Target, a cupin from Clostridia: MEIKNVNDSIVFNDNTFTKRVLFAANDVLSFVLNMKRGHVLPVHKHENTSLVMIVLSGGGEIQINDEVEKLTKGSVVYAKGEDDFSIPSVTEDMTIYVTISPNPTNQLYSKEIG

Starting binder, a 68-residue minibinder: NKNEEEAEKLAKEIIEAAKNKDWADEEFAALAYKAFLKRFKDKLSLRQIHRLYLKFADELLELFRANQ

Backbone model:
């Protein structure tokens, strides 16, 4: 059993979002994203994976392919790996828990940021 | 294509602005994406901006890495 607390991974950086990895195994990658107001997450894909995320605090906008939706505390999002995924706008300092399964082969996602 | 020409010009501006910056790859990618959003926000839909950004994103990252 591995147990962690998201609150230990809440850290913000003025220059860009931060990413803190909670679990990294072959079948799962989970992490926390922390984004200040005005930060962005560039559009990208997670080919051959599924993404589920939950907004723990704050808010902004999420775009998946051609759909744009508001994010608020408690928003739960499912995205396919083939989908274009981005956060083009953060309106309140936002913390997001993200799980990707299986763990992507692109090491960018498992790397800590910020 | 006017938008593609403007995106090429913006891409060159981004690389020049990133010269001698000690940025991580992800920091550069976020700043480049934000520059595309800002340049085209009054001209194109968000979907159109994303397609333009994606067309240049890999080349931009390669050029950024080569200039480190």
């Amino acid at each position: 059993m591995e147990i962690k607390n998201v609150n230990d991974s809440i850290v913000f950086n003025d220059n860009t979002f931060t990413k803190r990895v909670l679990f990294a195994a072959n079948d799962v990658l989970s992490f926390v994203l922390n984004m200040k107001r005005g930060h962005v997450l560039p559009v990208h894909k997670h080919e051959n994976t599924s993404l589920v995320m939950i907004v723990l605090s704050g808010g902004g906008e999420i775009q998946i392919n051609d759909e744009v939706e508001k994010l608020t505390k408690g928003s739960v999002v499912y995205a396919k790996g083939e989908d274009d995924f981005s956060i083009p706008s953060v309106t309140e300092d936002m913390t997001i828990y993200v799980t990707i399964s299986p763990n992507p082969t692109n090491q960018l996602y498992s790397k800590e940021i910020g | 294509n006017k938008n593609e020409e403007e995106a090429e010009k913006l891409a060159k501006e981004i690389i020049e602005a990133a010269k001698n910056k000690d940025w991580a790859d992800e920091e550069f990618a976020a700043l480049a994406y934000k520059a595309f959003l800002k340049r085209f926000k009054d001209k194109l839909s968000l979907r159109q901006i994303h397609r333009l950004y994606l067309k240049f994103a890999d080349e931009l990252l390669e050029l950024f890495r080569a200039n480190q």

The site is made mostly of target loops. The binder's helix 2 lies across target V40 to V43 and reaches T16, L108, I113 and P88. The following loop and helix 3 meet target Q63, D66 and V43. Every structure here is a prediction, and every statement about binding is drawn from those predictions, not from experiment.

## Variant 1: positions 46 and 63

The binder changes from L to H at position 46 and L to E at position 63. Loop residue L46 packs on target Q63 and P88, while L63 in helix 3 has no lasting target contact. The pair is predicted to weaken binding. H46 keeps P88 and hydrogen bonds to target E61, but binder R47 loses its salt bridge to target D66, which may outweigh the gain. The starting design stays.

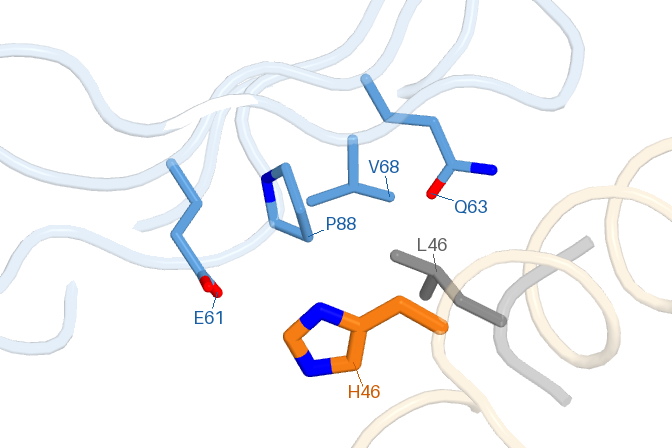
L to H at binder position 46 near target E61, Q63, V68 and P88, with the old side chain gray, the new one orange and target residues blue. Only one of the repeated predictions is pictured each time, with dashes for its possible hydrogen bonds; some don't hold up in repeat predictions, and the text doesn't count them.

## Variant 2: positions 11 and 50

The substitutions are A to S at position 11, off the interface in helix 1, and H to P at position 50, where histidine meets target V43 and Q63. This variant is a far better predicted binder and becomes the best design so far. P50 keeps V43, and binder L46 now reaches target V68 and hydrogen bonds through its backbone to Q63. A compact proline early in helix 3 may let the neighboring loop settle, though S11 could contribute indirectly.

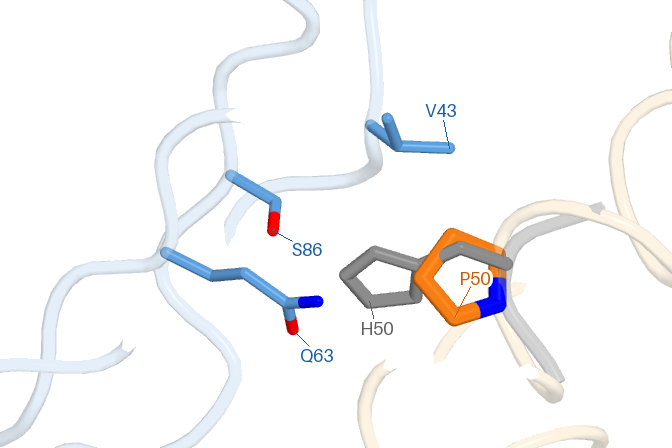
H to P at position 50, with target V43, Q63 and S86.

## Variant 3: positions 26 and 33

Helix 2 takes E to V at position 26 and Y to M at position 33. E26 pairs with target K19 and touches L108 and I113; Y33 covers target V40, P42, V43 and S86. The modelled interaction gets much weaker, and no reliable binding arrangement emerges. Losing a broad ring, a salt bridge or both could be responsible.

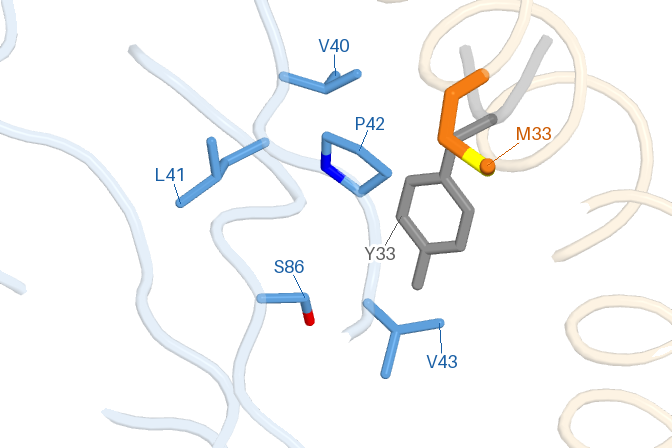
Y to M at position 33, laid onto the earlier design's pose, with target V40 to V43 and S86.

## Variant 4: positions 37 and 51

Next come L to M at position 37 and R to K at position 51. L37 in helix 2 rests on target V40 and P88, and R51 in helix 3 forms a salt bridge with target D66. Despite their conservative chemistry, the substitutions are expected to reduce affinity sharply. K51 retains the bridge, but M37 and binder K34 both lose V40. Branched leucine may fill this spot better, or lysine may be an inadequate substitute for arginine.

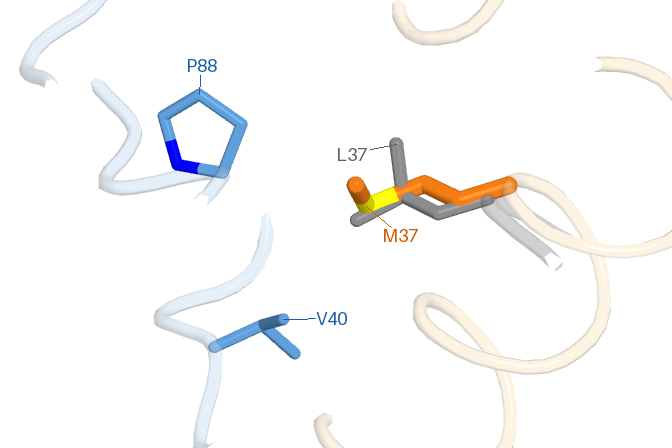
L to M at position 37, with target V40 and P88.

## Variant 5: positions 33 and 46

This variant has Y to N at position 33, the ring over target P42 and V43, and L to F at position 46, which touches target Q63 and V68. It is a much poorer predicted binder and cannot be placed with confidence. Small, polar asparagine probably leaves the nonpolar patch uncovered, and phenylalanine may crowd the loop.

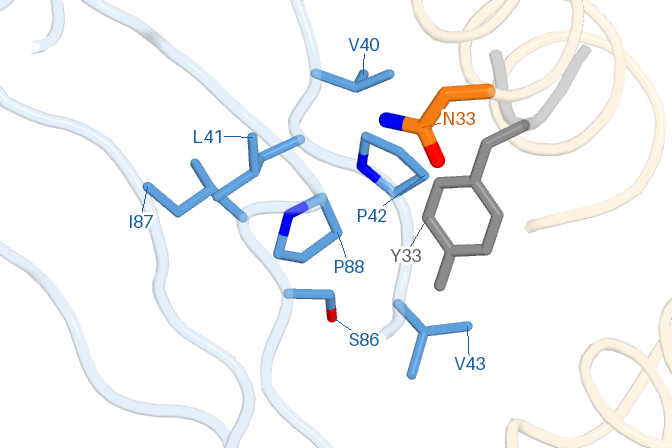
Y to N at position 33, laid onto the earlier design's pose, with target V40 to V43 and S86 to P88.

## Variant 6: positions 37 and 51

L to Y at position 37 enlarges the side chain on target V40 and P88, while R to Q at position 51 removes the charge facing target D66. Predicted binding weakens greatly, leaving the docking uncertain. Tyrosine may be too bulky, and neutral glutamine cannot form a salt bridge.

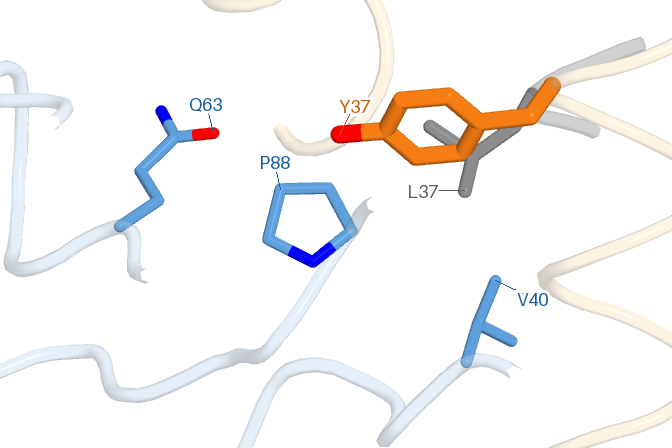
L to Y at position 37, with target V40, Q63 and P88.

## Variant 7: positions 37 and 51

The same contacts, target V40 and P88 for one residue and D66 for the other, are altered by L to E at position 37 and R to N at position 51. Expected affinity falls steeply, with no dependable pose. A carboxylate is costly to bury against nonpolar side chains, and asparagine is short and uncharged, so either could be at fault.

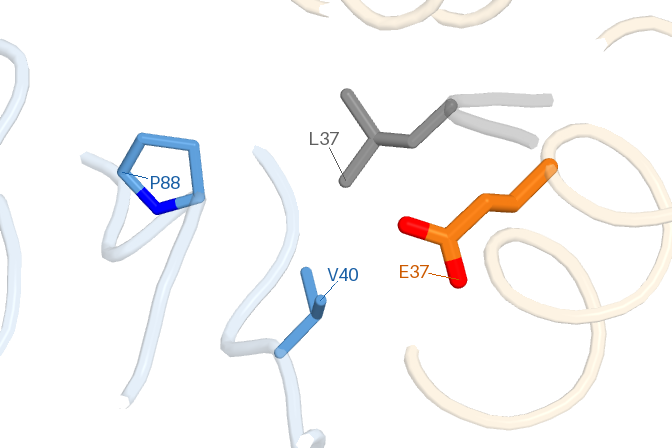
L to E at position 37, with target V40 and P88.

## Variant 8: positions 29 and 30

Helix 2 receives A to R at position 29 and A to I at position 30. A29 only grazes target P42, whereas A30 sits against F17 and P42. The modelled interaction becomes far weaker and its geometry unreliable. Where a methyl group already reaches the target, isoleucine may hold the helix away, although arginine could share the blame.

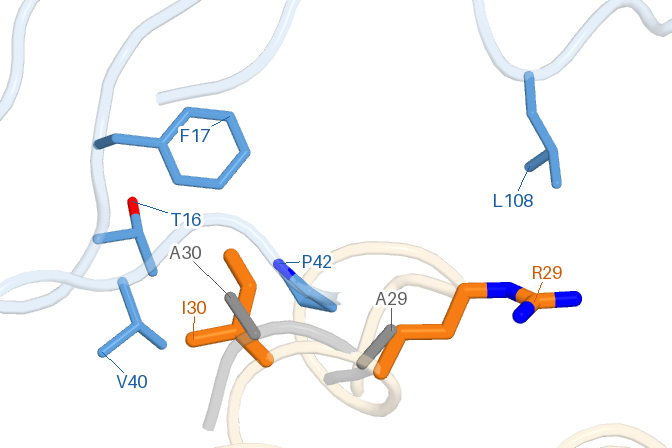
A to I at position 30 and A to R at position 29, with target T16, F17, V40, P42 and L108.

## Variant 9: positions 26 and 46

Here the binder has E to W at position 26 and L to M at position 46. E26 contacts target K19, L108 and I113, and L46 contacts target Q63 and V68. The combination is predicted to strengthen binding, and both substitutions are carried forward. W26 gives up the K19 salt bridge and packs on F17 and I113. M46 keeps the backbone hydrogen bond and adds P88. Greater nonpolar coverage at either site plausibly explains the gain.

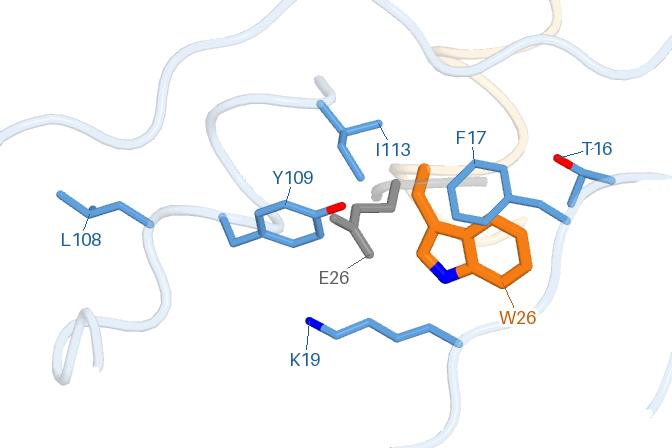
E to W at position 26, with target F17, K19, L108, Y109 and I113.

## Variant 10: positions 24 and 29

The substitutions are A to S at position 24, a loop residue with no persistent target contact, and A to K at position 29, which now lies against target P42. They are expected to enhance affinity, making this the best design so far. S24 brushes target I113, K29 stays on P42, and binder W23 gains target N15. The loop may sit more favorably, and lysine's hydrocarbon stem may cover proline better, but these effects are not separated.

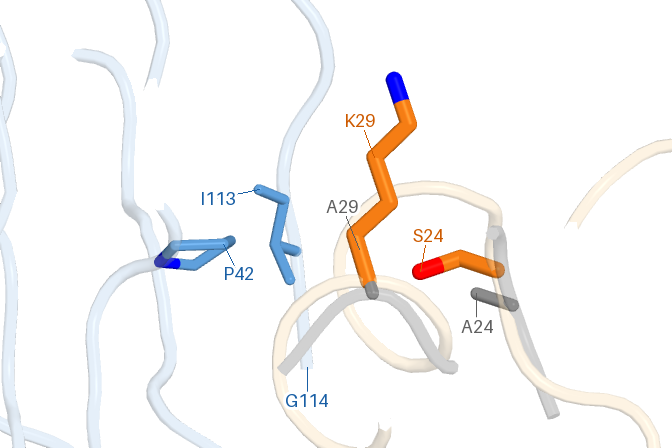
A to K at position 29 and A to S at position 24, with target P42, I113 and G114.

## Variant 11: positions 29 and 46

K to A at position 29 and M to L at position 46 restore two starting residues. K29 touches target P42, and M46 spans target Q63, V68 and P88. The variant is a poorer predicted binder. A29 still meets P42, but L46 packs only on V68 while keeping its backbone bond to Q63. Methionine's longer, flexible chain may suit this surface better, though the lysine may matter too.

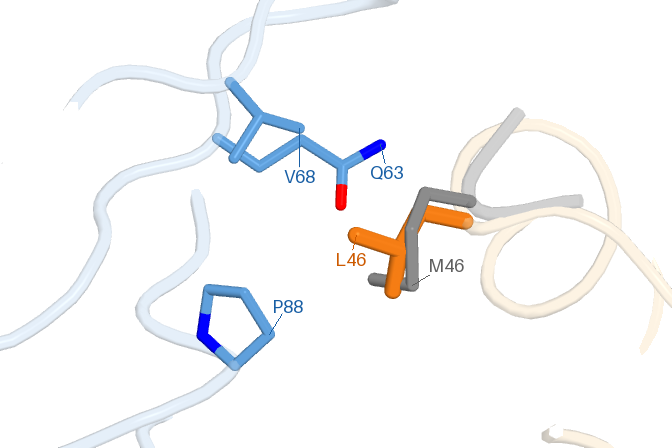
M to L at position 46, with target Q63, V68 and P88.

## Variant 12: positions 26 and 46

W to E at position 26 accompanies M to L at position 46. In the best design so far, W26 contacts target F17, P42, H44, Y109 and I113, and M46 lies on Q63, V68 and P88. Predicted binding is much weaker. E26 keeps only I113, and L46 loses Q63, including the hydrogen bond. The drop exceeds that of variant 11, which also has L46, suggesting that the broad indole ring is valuable.

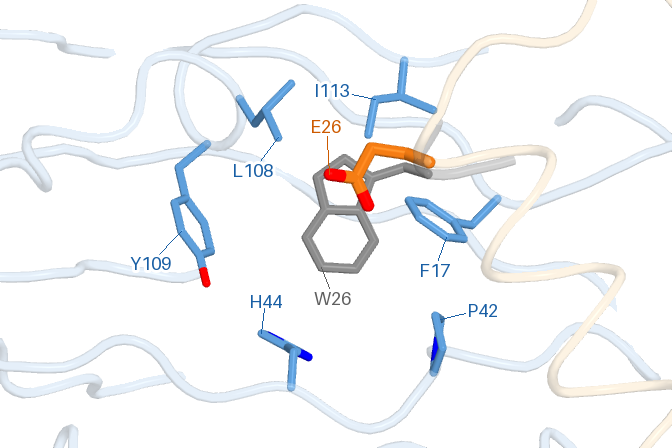
W to E at position 26, with target F17, P42, H44, Y109 and I113.

## Variant 13: positions 21 and 50

K to E at position 21 reverses a loop charge that just reaches target N15, and P to F at position 50 replaces the proline on target V43. Affinity is expected to drop greatly, and no trustworthy complex is modelled. As with the original histidine, an aromatic side chain may be too large at position 50, although the charge reversal is not tested alone.

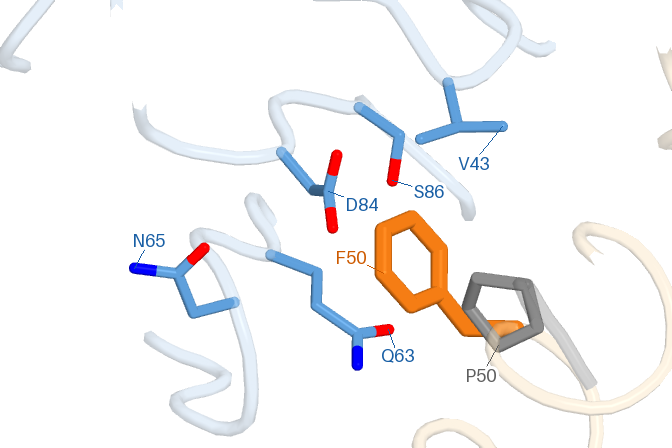
P to F at position 50, with target V43, Q63, N65, D84 and S86.

## Variant 14: positions 33 and 51

Y to F at position 33 removes the hydroxyl from the ring on target V40, P42, V43 and S86. R to K at position 51 changes the partner of target D66. The modelled interaction gets far weaker. Yet F33 keeps those contacts and adds L41 and P88, and K51 keeps the salt bridge. Elsewhere, binder W23 loses target N15 and binder M46 loses its hydrogen bond to target Q63. The contacts do not readily explain so large a drop, though K51 also appears in variant 4.

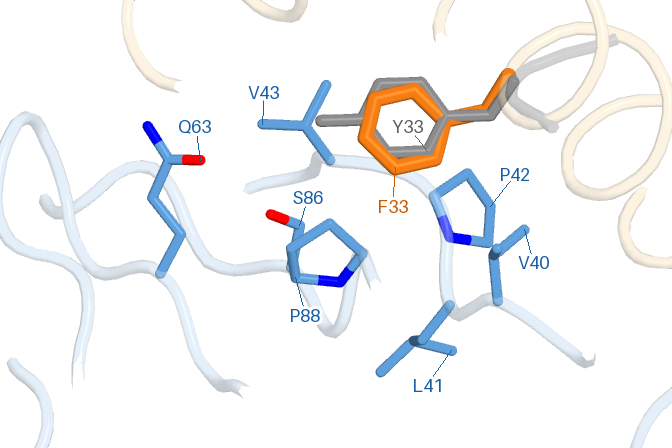
Y to F at position 33, with target V40 to V43, S86 and P88.

## Variant 15: positions 27 and 46

E to D at position 27 shortens the helix 2 residue on target T16, and M to L at position 46 alters the one on target Q63, V68 and P88. This is a much poorer predicted binder. D27 gains a hydrogen bond to T16, but L46 packs only on V68, and binder W23 loses target N15. Aspartate favors helices less than glutamate does, which may add to the cost of reduced packing.

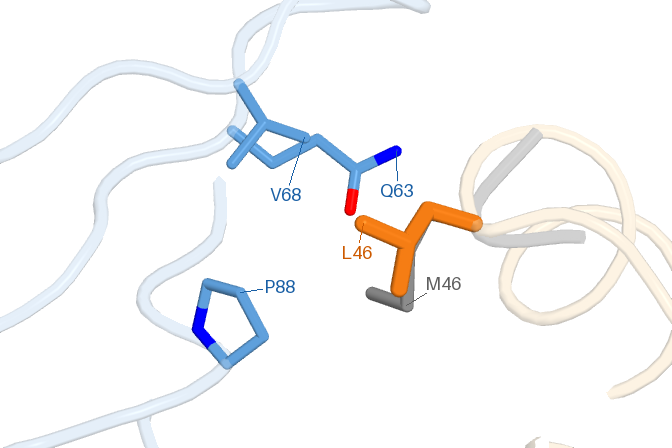
M to L at position 46, with target Q63, V68 and P88.

## Variant 16: positions 30 and 46

The binder takes A to Q at position 30, against target F17 and P42, and M to R at position 46, against target Q63, V68 and P88. These are predicted to weaken binding substantially. Q30 hydrogen bonds to target T16 and the backbone of N15 and V40, and R46 forms a salt bridge with target E61. However, Q30 leaves F17 and P42, R46 leaves P88, and binder W26 loses target H44 and Y109. The new polar bonds apparently do not repay the lost packing.

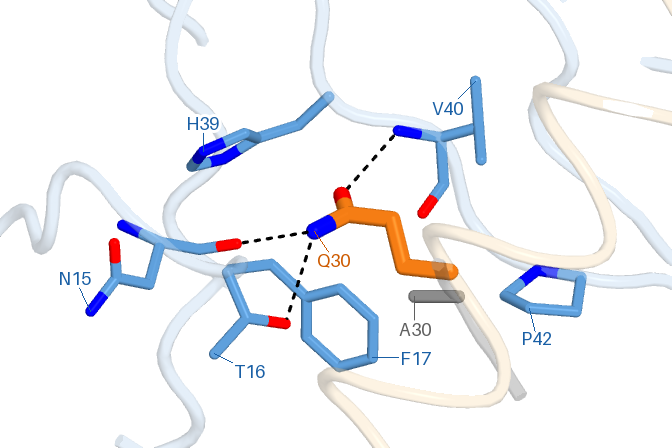
A to Q at position 30, with target N15, T16, F17, H39, V40 and P42.

## Variant 17: positions 33 and 37

Y to I at position 33 and L to Y at position 37 move the aromatic ring one helical turn. The old residues share target V40, with Y33 also on P42, V43 and S86, and L37 on P88. Expected affinity is far lower and the pose is in doubt. Overall composition hardly changes, so the shape at each position probably matters.

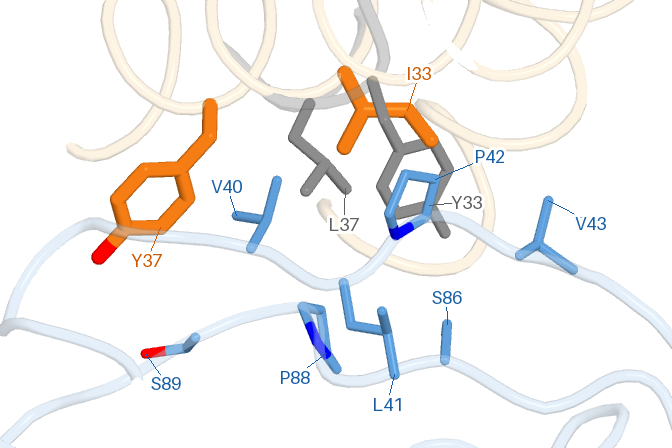
Y to I at position 33 and L to Y at position 37, with target V40 to V43, S86 and P88.

## Variant 18: positions 27 and 30

E to T at position 27 changes the contact with target T16, and A to L at position 30 enlarges the one with F17 and P42. The modelled interaction weakens greatly, without a convincing placement. Leucine joins isoleucine and glutamine in suggesting little room at position 30, although each comes with a second substitution.

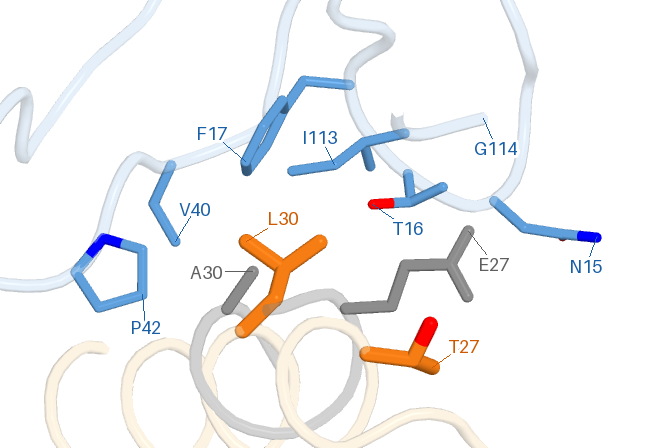
A to L at position 30 and E to T at position 27, with target T16, F17, V40 and P42.

## The resulting design

The best design overall is variant 10: NKNEEEAEKLSKEIIEAAKNKDWSDWEFKALAYKAFLKRFKDKLSMRQIPRLYLKFADELLELFRANQ

It carries S11, S24, W26, K29, M46 and P50. It is a far better predicted binder than the start, and its interface is modelled with confidence.

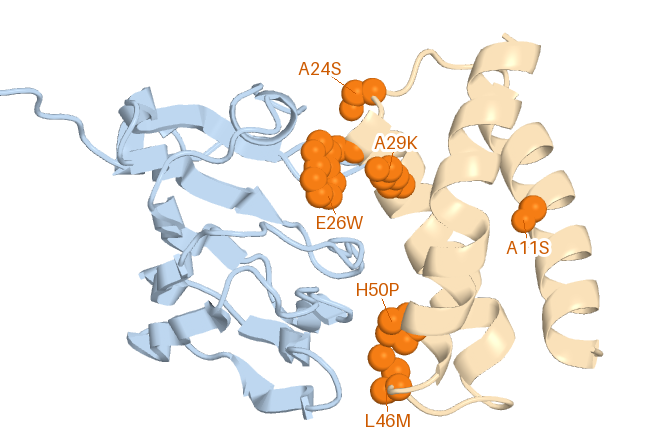
The whole final complex, with the target pale blue, the binder pale orange and side chains that differ from the start as orange spheres.

## What this target wants from a binder

The predictions favor close, largely nonpolar packing along helix 2. Binder position 26 suits a large aromatic residue, tryptophan, among target F17, P42, H44, Y109 and I113. Position 30 suits a small alanine against F17 and P42. Binder Y33 covers target V40, P42 and V43, and L37 spans V40 and P88.

Beyond that helix, they favor flexible methionine at position 46 over target Q63, V68 and P88, compact proline at 50 on V43, and arginine at 51 opposite D66. Binder S24, E27 and K29 are worth retaining too. Since substitutions come in pairs, each individual preference remains an inference.

The predictions argue against bulk at positions 30 and 50, against replacing Y33, L37 or R51 even with similar residues, and against trading snug packing for extra hydrogen bonds or salt bridges.